Target: transcriptional activator from Enterobacteriaceae (possibly one domain of it): MDVTGAGLHNIETKWLYDFLTLEKCRNFSQAAIIRNVSQPAFSRRIRALEHAVGVELFNRQVSPLQLSEQGKIFHSQVRTYYSSWKVI
Starting nanobody, each chain being numbered sequentially from its first residue: QVQLQESGGGLEQAGDSLRLSCAASGLFFRIFDMGWFRQAPGKEREFVAYITASGGSTYYTNSVKGRFTISRDNAKNTVYLQMNSLKPEDTAVYYCARRRFLARSTSESAYNYWGQGTQVTVSS

Structure prediction before any mutation:
């Protein structure tokens, strides 16, 4: 069963775009608009990504929003590995 | 969710070689370190080896160093354990495991996803 390649690529693309959009906007409401979803739905998608990675990627205690220390490392690694996704 | 499935276990004679595979599903395989553990009958599960996400660094428990090689194929989302010069003491169920993001320990608690295991039996 080879659902791993196709399914993972589609899911990874969505979650990477959500992550990179939020990192760029530094604002959940603005990122949700760009991603064409409600803010609560977008926030749930970011939380799902953080759960899948196993750490919090964003520091929600500061304004404007910033990556956490672990989020900075994740960001660097995904840019290196997924360099073709720099289009955002 | 992450799923890990080991394969390649079997019955071998001392001195033989065997290669285990671990097929991984789940997000972002390339950013996670991967490891192998083993559990002999009546014993605690013990660390065998890990490989970093990049594949650039490996680490082995002393009893297998020089005989076992861990590797990964990120295009296939697969981790391997090449086991050479097998000894009866290598008899165990071998588990593939994914290490928590940025964890640094060889402890079981540093790994949060586990396969079902594959049996390796080595007779003299």
């Amino acid at each position: 069963m080879d659902v791993t390649g196709a399914g993972l690529h589609n899911i990874e693309t969505k979650w990477l775009y959500d992550f990179l959009t939020l990192e760029k906007c530094r604002n959940f409401s603005q990122a949700a608009i760009i991603r064409n979803v409600s803010q609560p739905a977008f926030s749930r998608r970011i939380r799902a990504l953080e759960h899948a990675v196993g750490v919090e990627l964003f520091n929600r205690q500061v304004s404007p929003l910033q990556l956490s220390e672990q989020g900075k490392i994740f960001h660097s690694q995904v840019r290196t590995y997924y360099s073709s996704w720099k289009v955002i | 969710q992450v799923q890990l499935q080991e394969s390649g276990g079997g019955l071998e004679q001392a001195g033989d070689s065997l290669r285990l595979s671990c097929a991984a599903s789940g997000l972002f395989f390339r950013i996670f370190d991967m490891g192998w553990f083993r559990q002999a009958p009546g014993k605690e599960r013990e660390f065998v080896a890990y490989i970093t996400a990049s594949g650039g660094s490996t680490y082995y428990t002393n009893s297998v160093k020089g005989r076992f090689t861990i590797s990964r194929d990120n295009a296939k989302n697969t981790v391997y354990l090449q086991m050479n010069s097998l000894k009866p003491e290598d008899t165990a169920v071998y588990y593939c495991a994914r290490r928590r993001f940025l964890a640094r320990s060889t402890s079981e608690s540093a790994y949060n996803y586990w396969g079902q295991g594959t049996q390796v039996t080595v007779s003299s």

Every structure and outcome described here was computed by a structure prediction model, and none has been tested at the bench.

## Trial 1: Leu27→Ile and Ile31→Leu

Under Leu27→Ile and Ile31→Leu, both in the binder's CDR1 loop, the predicted affinity did not move appreciably, and the starting design remained the baseline. Leu27 had lain against the target's Ile11, Glu12 and Trp15; Ile27 kept Glu12 and Trp15 but lost Ile11. At position 31, contact with the target's Phe74 widened to include Gln77 and Tyr81. Elsewhere, the binder's Tyr113 gained Ala52, while its Phe28 lost Val53. These gains and losses may have offset one another, since both mutations exchanged one hydrophobic side chain for another of the same size.

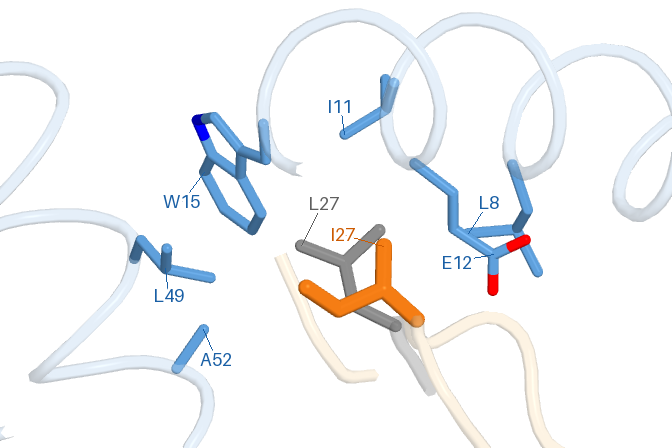
Leu27→Ile in close-up, with the old side chain in gray, the new one in orange and the target's Leu8, Ile11, Glu12, Trp15, Leu49 and Ala52 in blue. The close-ups each come from a single predicted structure, whose polar contacts are dashed; the text goes by what most predictions agree on, which may be fewer bonds.

## Trial 2: Arg100→Gly and Ala110→Ser

With Arg100→Gly and Ala110→Ser, both in CDR3, the binder may well bind the target far less avidly, according to the prediction. The baseline was unchanged. Neither Arg100 nor Ala110 had held a lasting contact with the target, and the model could not place the variant reliably, so no new contacts can be described. The contacts therefore do not explain the large loss. One possibility is that glycine, which has no side chain, made the CDR3 loop more flexible, but the two mutations were not separated.

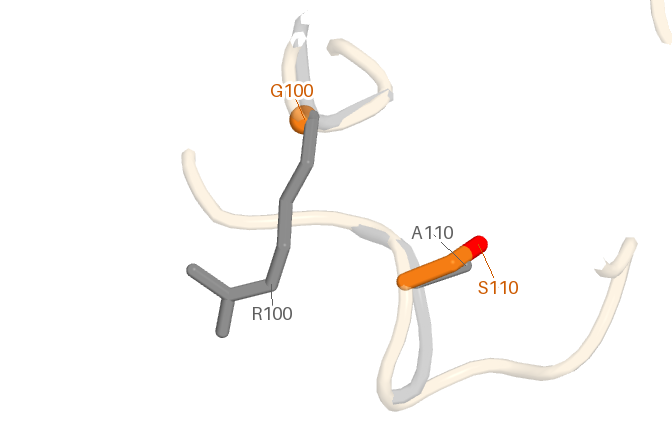
Arg100→Gly and Ala110→Ser, with the variant laid onto the earlier design's pose; no target residue lies close enough to be drawn.

## Trial 3: Phe28→Leu and Phe32→Tyr

Summed up in a word, Phe28→Leu with Phe32→Tyr was predicted to be worse, and the baseline stood. Both residues belong to CDR1. Phe28 had been surrounded by the target's Trp15, Leu16, Leu49, Val53 and Phe74, and its backbone had hydrogen-bonded to Glu12. Phe32 had rested on Val53. No dependable arrangement was predicted for the variant. Leucine is hydrophobic but has no aromatic ring, which may have left the space around position 28 less well filled. The contribution of Tyr32 cannot be told apart from that of Leu28.

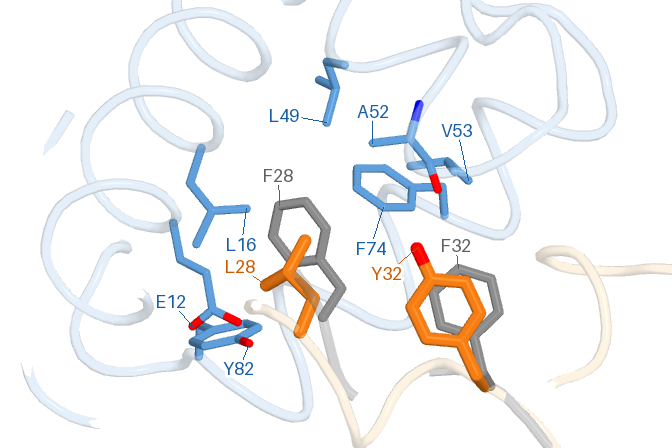
Phe28→Leu and Phe32→Tyr, laid onto the earlier design's pose, with the target's Glu12, Leu16, Leu49, Ala52, Val53, Phe74 and Tyr82.

## Trial 4: Gly26→Ile and Ile31→Leu

The form of the binder carrying Gly26→Ile and Ile31→Leu was predicted to grip the target far more tightly, and it became the new baseline. Gly26, in CDR1, had made only marginal contact with the target's Glu12; Ile26 touched Leu8 and Glu12, still lightly. Leu31 kept Phe74 and added Gln77 and Tyr82. The neighboring Leu27 also gained Leu8, although Phe28 lost Val53. The added hydrophobic surface at position 26 probably helped. Ile31→Leu had also been present in Trial 1, without a net gain, but neither mutation was tested alone here.

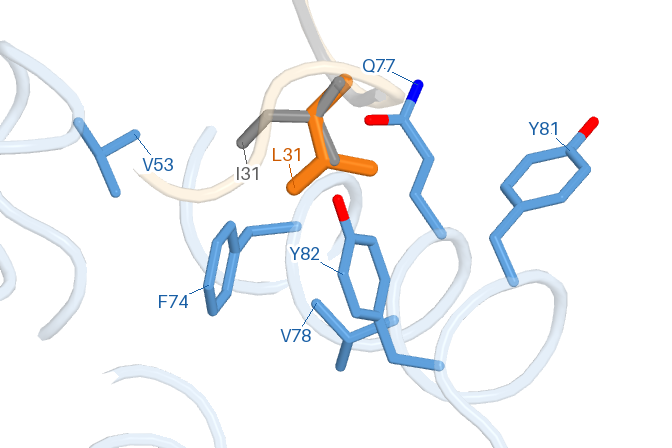
Ile31→Leu in close-up, with the target's Val53, Phe74, Gln77, Val78, Tyr81 and Tyr82.

## Trial 5: Arg98→His and Phe101→Leu

Under Arg98→His and Phe101→Leu, the predicted affinity moved sharply downward, so the baseline from Trial 4 was kept. Both positions are in CDR3. The side chain of Arg98 had hydrogen-bonded to the backbone of the target's Ala52, while Phe101 had lain against Val53, Val55, Phe74 and Gln77. The model gave no trustworthy placement for the variant. Histidine is shorter than arginine and less reliably charged, so it may not have replaced the Ala52 bond, but Leu101 could equally have been responsible.

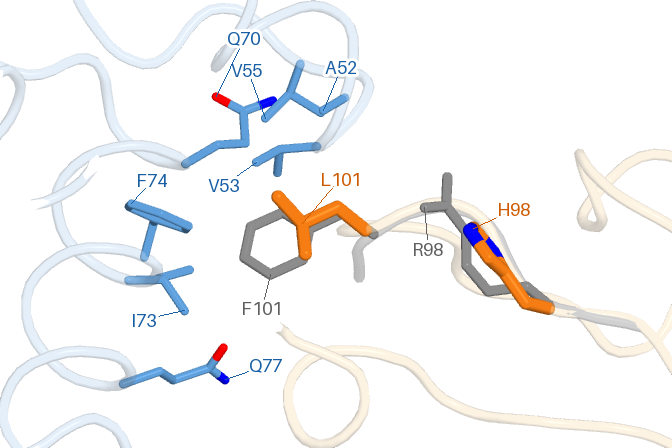
Arg98→His and Phe101→Leu, laid onto the earlier design's pose, with the target's Ala52, Val53, Val55, Gln70, Ile73, Phe74 and Gln77.

## Trial 6: Leu31→Pro and Ser54→Arg

With Leu31→Pro in CDR1 and Ser54→Arg in CDR2, the binder may well bind the target much less avidly, on the model's reckoning. The baseline did not change. Leu31 had covered the target's Phe74, Gln77 and Tyr82, whereas Ser54 had only grazed Tyr81. How the variant would sit on the target remained unclear. Proline restricts the backbone, which may have disturbed CDR1, although the effect of Arg54 was not isolated.

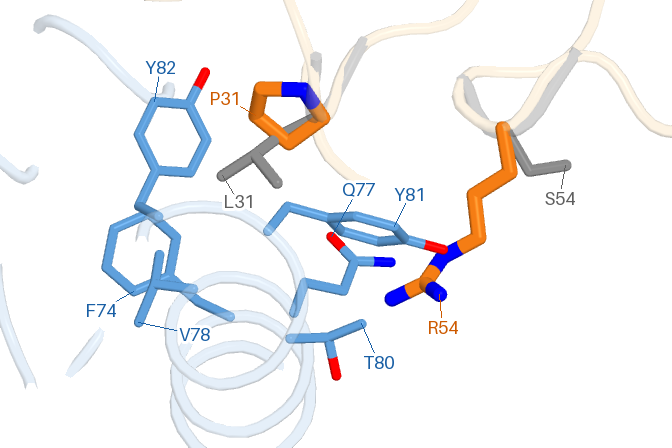
Leu31→Pro and Ser54→Arg, laid onto the earlier design's pose, with the target's Phe74, Gln77, Val78, Thr80, Tyr81 and Tyr82.

## Trial 7: Leu27→Lys and Phe101→Arg

In a word, Leu27→Lys with Phe101→Arg was predicted to be worse, and by a large margin; the baseline was retained. Leu27, in CDR1, had rested on the target's Leu8, Ile11, Glu12 and Trp15. Phe101, in CDR3, had contacted Val53, Val55, Phe74 and Gln77. No firm pose emerged for the variant. Both mutations put a positive charge where a hydrophobic side chain had faced largely hydrophobic residues, and the cost of burying charge is a likely reason for the loss. The nearby Glu12 evidently did not compensate.

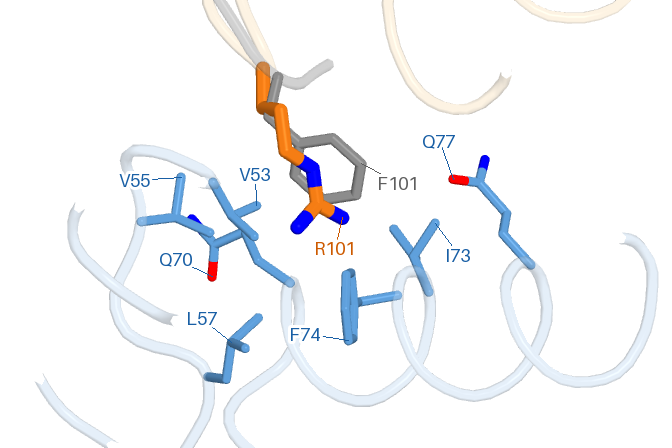
Phe101→Arg, laid onto the earlier design's pose, with the target's Val53, Val55, Leu57, Gln70, Ile73, Phe74 and Gln77.

## Trial 8: Phe28→Asn and Arg30→Ile

The Phe28→Asn and Arg30→Ile form of the binder was predicted to grip the target far less tightly, which left the baseline in place. In that baseline, Phe28 touched the target's Glu12, Leu16, Leu49 and Tyr82, with a backbone hydrogen bond to Glu12. Arg30, also in CDR1, lay along Tyr81 and Tyr82, and its backbone hydrogen-bonded to Tyr82. The variant's contacts could not be resolved with confidence. Asparagine is small and polar, a poor substitute for phenylalanine among hydrophobic residues, though the loss of Arg30 may have mattered as much.

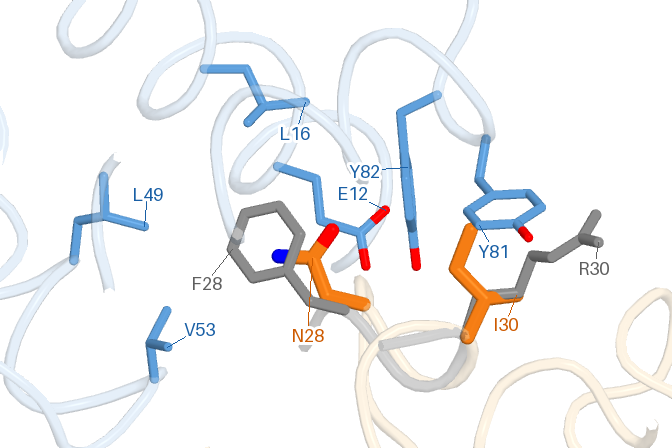
Phe28→Asn and Arg30→Ile, laid onto the earlier design's pose, with the target's Glu12, Leu16, Leu49, Val53, Tyr81 and Tyr82.

## Trial 9: Arg98→Ser and Phe101→Trp

Under Arg98→Ser and Phe101→Trp, the affinity was predicted to move far downward, and the baseline held. Arg98 had supplied the side-chain hydrogen bond to the backbone of the target's Ala52, and Phe101 the contacts with Val53, Val55, Phe74 and Gln77. The model settled on no reliable pose for the variant. Serine can form hydrogen bonds but is much shorter than arginine, so it may not have reached Ala52. Trp101 kept an aromatic character but was bulkier; whether it was harmful in itself remains open.

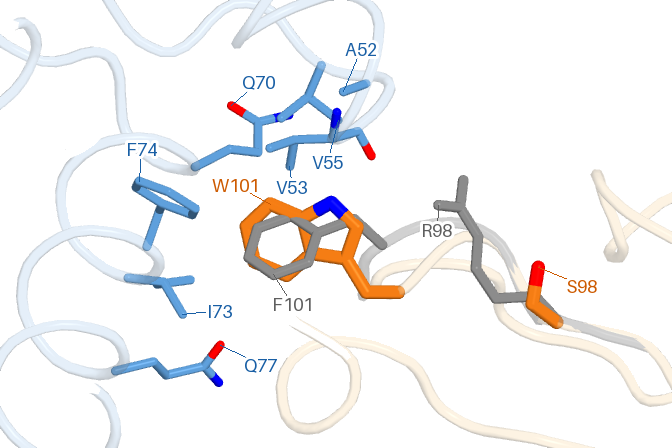
Arg98→Ser and Phe101→Trp, laid onto the earlier design's pose, with the target's Ala52, Val53, Val55, Gln70, Ile73, Phe74 and Gln77.

## Trial 10: Leu27→Glu and Phe32→Tyr

With Leu27→Glu and Phe32→Tyr, both in CDR1, the binder may well bind the target far less avidly, as predicted. The baseline stayed as it was. Leu27 had touched the target's Leu8, Ile11, Glu12 and Trp15, and Phe32 had touched Val53. The variant could not be positioned with any certainty. Glu27 would have brought a negative charge close to the target's own negatively charged Glu12, so repulsion is a plausible cause. Tyr32 was again part of a pair, and its share is unknown.

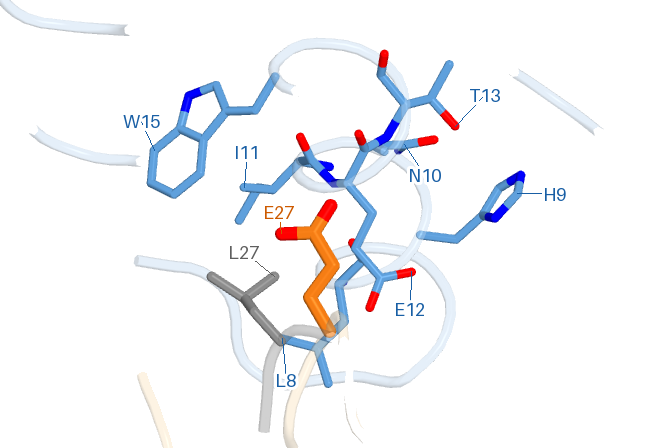
Leu27→Glu, laid onto the earlier design's pose, with the target's Leu8, His9, Asn10, Ile11, Glu12, Thr13 and Trp15.

## Trial 11: Phe101→Val and Leu102→Phe

Phe101→Val with Leu102→Phe, in a word, was predicted to be worse, and heavily so; the baseline was not replaced. These CDR3 neighbors had divided the surface between them: Phe101 met the target's Val53, Val55, Phe74 and Gln77, while Leu102 met Gln70 and Ile73. For the variant, the predicted placement was too uncertain to read. Valine is much smaller than phenylalanine and would probably have covered less of that surface. The larger side chain at position 102 did not make up for it, and may have added a problem of its own.

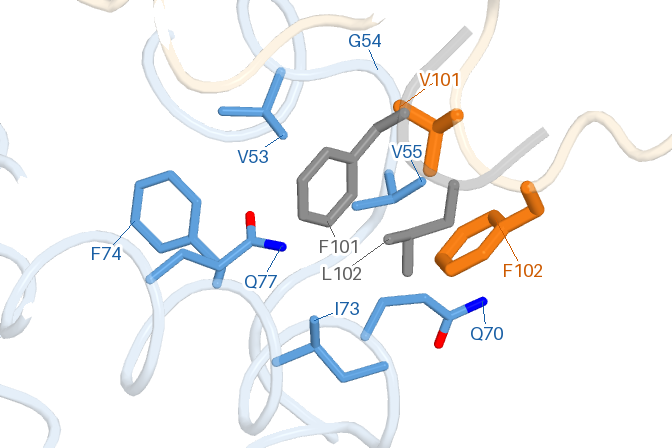
Phe101→Val and Leu102→Phe, laid onto the earlier design's pose, with the target's Val53, Gly54, Val55, Gln70, Ile73, Phe74 and Gln77.

## Trial 12: Leu27→Asp and Ser54→Asp

The binder with Leu27→Asp and Ser54→Asp was predicted to grip the target far less tightly, and the baseline was carried forward. Leu27 had been in contact with the target's Leu8, Ile11, Glu12 and Trp15; Ser54, in CDR2, had come only marginally near Tyr81. No convincing pose was found for the variant. Asp27 would have placed a negative charge near Glu12 and among hydrophobic residues, which probably counted against it. The effect of Asp54 cannot be separated.

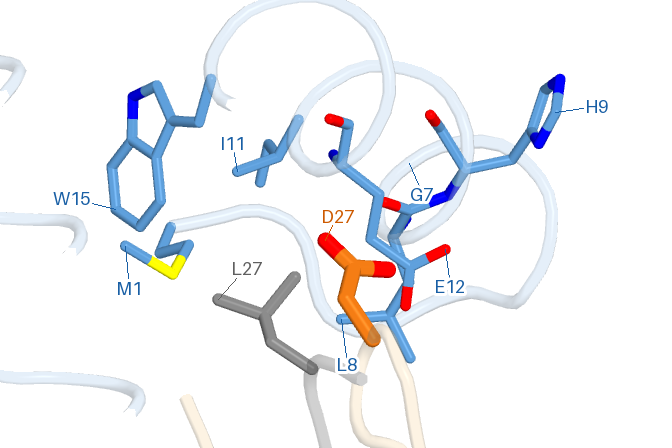
Leu27→Asp, laid onto the earlier design's pose, with the target's Met1, Gly7, Leu8, His9, Ile11, Glu12 and Trp15.

## Trial 13: Arg30→Leu and Ser54→Trp

Under Arg30→Leu and Ser54→Trp, the predicted affinity moved strongly downward, leaving the baseline unaltered. Arg30 had covered the target's Tyr81 and Tyr82 and hydrogen-bonded to Tyr82 through its backbone. Ser54 had made slight contact with Tyr81. The model was unsure where the variant would sit. Leucine lacks arginine's length and positive charge, which may have weakened the contact with the two tyrosines, but the bulky Trp54 is an equally possible cause.

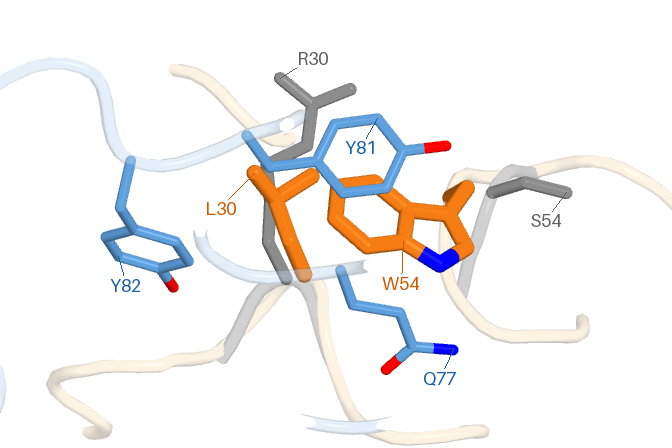
Arg30→Leu and Ser54→Trp, laid onto the earlier design's pose, with the target's Gln77, Tyr81 and Tyr82.

## Trial 14: Phe28→Leu and Arg98→Val

With Phe28→Leu and Arg98→Val, the binder may well bind the target much less avidly, in the model's estimate, and the baseline persisted. Phe28 had contacted the target's Glu12, Leu16, Leu49 and Tyr82 and held its backbone hydrogen bond to Glu12. Arg98 had bonded through its side chain to the backbone of Ala52. The variant yielded no settled pose. A valine side chain cannot form hydrogen bonds, so the link to Ala52 would have been lost. Leu28 had also featured in the losing pair of Trial 3, but neither trial isolated it.

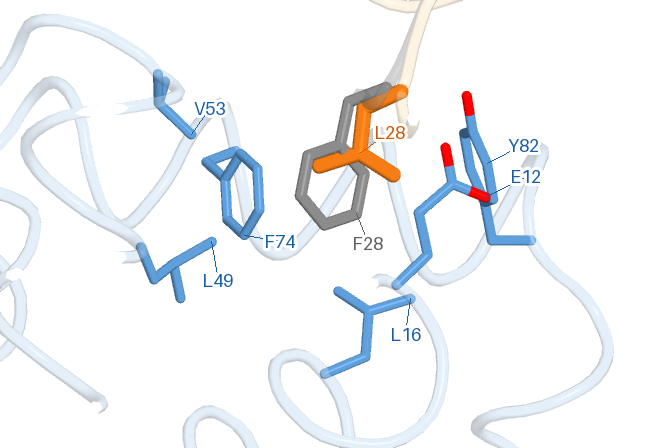
Phe28→Leu, laid onto the earlier design's pose, with the target's Glu12, Leu16, Leu49, Val53, Phe74 and Tyr82.

## Trial 15: Ile26→Val and Phe101→Met

Put in a word, Ile26→Val with Phe101→Met was predicted to be worse, again by a wide margin, and the baseline survived. Ile26 had brushed the target's Leu8 and Glu12, while Phe101 had been in fuller contact with Val53, Val55, Phe74 and Gln77. The variant's binding mode was left undetermined. Methionine is hydrophobic but flexible and not aromatic, so it may have been a weaker partner for this surface. Val26 was a milder change, though its effect was not tested separately.

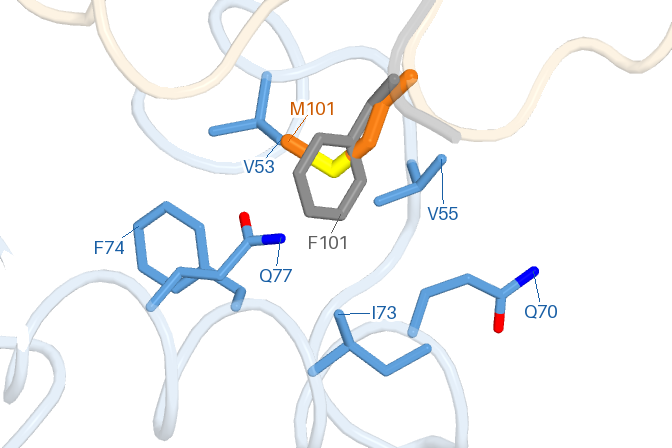
Phe101→Met, laid onto the earlier design's pose, with the target's Val53, Val55, Gln70, Ile73, Phe74 and Gln77.

## Trial 16: Phe28→Gly and Phe101→Glu

The Phe28→Gly and Phe101→Glu form was predicted to grip the target far less tightly, so the baseline was maintained. Phe28 had contacted the target's Glu12, Leu16, Leu49 and Tyr82, and Phe101 had contacted Val53, Val55, Phe74 and Gln77. No pose could be assigned with confidence. The pair removed two aromatic side chains and put a negative charge in place of one, which probably cost much of the hydrophobic contact in both CDR1 and CDR3.

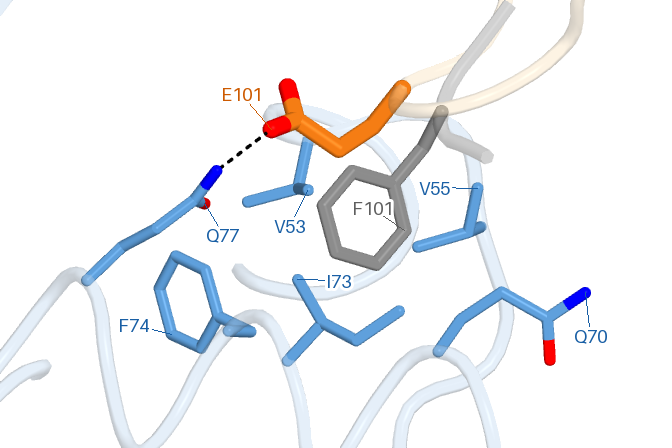
Phe101→Glu in close-up, with the target's Val53, Val55, Gln70, Ile73, Phe74 and Gln77.

## Trial 17: Phe29→His and Arg30→Val

Under Phe29→His and Arg30→Val, the affinity was predicted to move far downward, and the baseline endured. These adjacent CDR1 residues had each made a backbone hydrogen bond to the target's Tyr82, and the Arg30 side chain had also lain against Tyr81 and Tyr82. The prediction offered no clear view of the variant's contacts. Valine is shorter than arginine and uncharged, so it may have covered the tyrosines poorly. The part played by His29 is unknown.

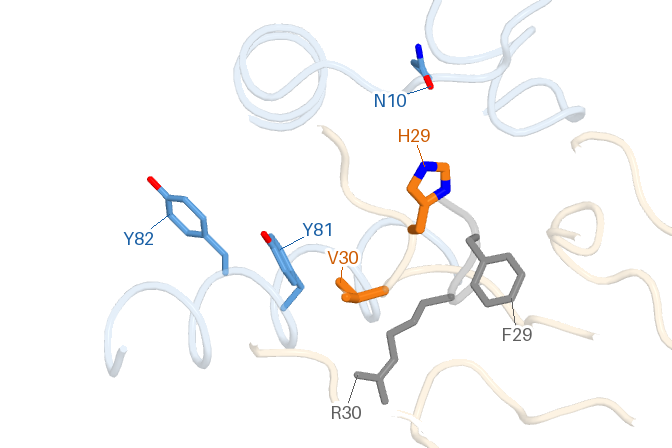
Phe29→His and Arg30→Val in close-up, with the target's Asn10, Tyr81 and Tyr82.

## Trial 18: Leu27→Gly and Leu31→Ile

With Leu27→Gly and Leu31→Ile, the binder may well bind the target less avidly, the model predicted, and the baseline remained in force. Here the variant's contacts could be read. Leu27 had touched the target's Leu8, Ile11, Glu12 and Trp15, but Gly27 only skimmed Leu8 and Glu12. Ile31 kept Phe74 and Gln77 but lost Tyr82. Phe28 gained Trp15 and Phe101 gained Ile73, evidently not enough to compensate. The missing side chain at position 27 is the likelier cause, although both mutations gave up contacts.

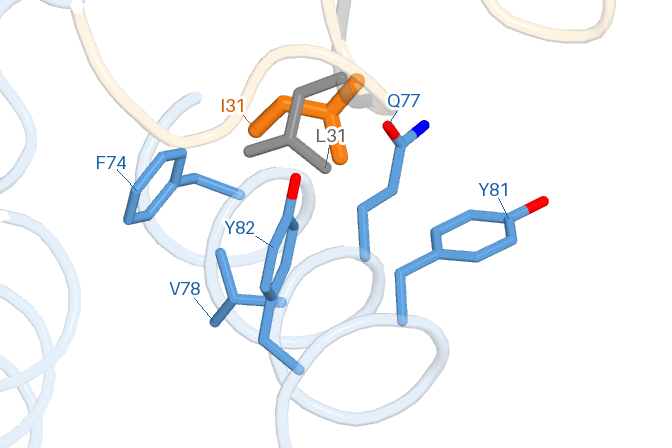
Leu31→Ile in close-up, with the target's Phe74, Gln77, Val78, Tyr81 and Tyr82.

## Trial 19: Leu27→Phe and Arg104→Lys

In a word, Leu27→Phe in CDR1 with Arg104→Lys in CDR3 was predicted to be better, and the pair became the new baseline. Phe27 kept the target's Leu8, Ile11 and Trp15, gave up Glu12 and gained Ala52. Phe28 additionally reached Trp15 and Val53. Position 104 had no lasting target contact before or after. The larger aromatic side chain at position 27 probably suited these mostly hydrophobic neighbors, although Arg104→Lys was not tested separately.

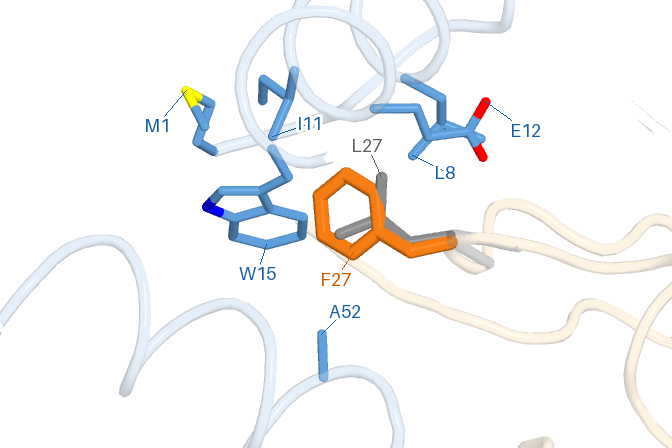
Leu27→Phe in close-up, with the target's Met1, Leu8, Ile11, Glu12, Trp15 and Ala52.

## The best design

The variant from Trial 19 was the best overall, with a predicted affinity far above that of the starting design. It carried Gly26→Ile, Leu27→Phe, Ile31→Leu and Arg104→Lys.

Best design: QVQLQESGGGLEQAGDSLRLSCAASIFFFRLFDMGWFRQAPGKEREFVAYITASGGSTYYTNSVKGRFTISRDNAKNTVYLQMNSLKPEDTAVYYCARRRFLAKSTSESAYNYWGQGTQVTVSS

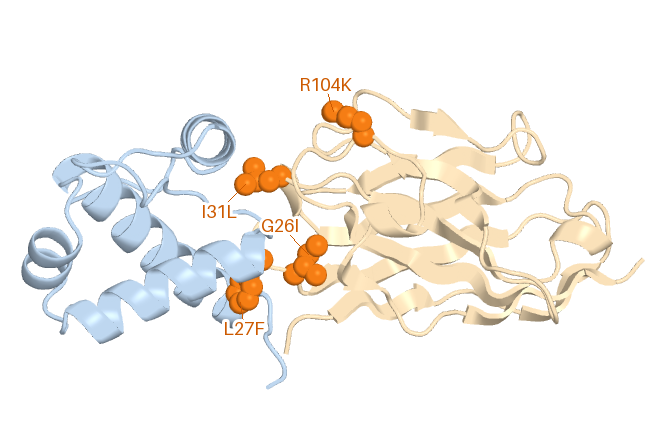
The whole final complex, with the target in pale blue, the binder in pale orange and the side chains that differ from the start as orange spheres.

## What this target wants from a binder

The predictions favored a mostly hydrophobic CDR1 against the target's helices. Position 27 called for a large hydrophobic side chain, with phenylalanine in the best design; lysine, glutamate, aspartate and glycine all appeared in losing pairs. Position 28 favored phenylalanine, since leucine, asparagine and glycine each accompanied a loss. Leucine at position 31 and isoleucine at position 26 arrived together in a large gain, so their shares are unknown, and proline at position 31 is best avoided. Arginine at position 30, beside Tyr81 and Tyr82, was not matched by isoleucine, leucine or valine in any pair tried.

In CDR3, the predictions favored keeping Arg98, whose side chain bonded to the backbone of Ala52, and Phe101, which covered Val53, Val55, Phe74 and Gln77. Histidine, serine and valine at position 98, and six different replacements at position 101, all came with large losses. Because every trial changed two residues, these are preferences rather than proven requirements. The general advice is to keep charge away from positions 27 and 101, to preserve the aromatic side chains at 28 and 101, and to test single mutations wherever a pair leaves the cause in doubt.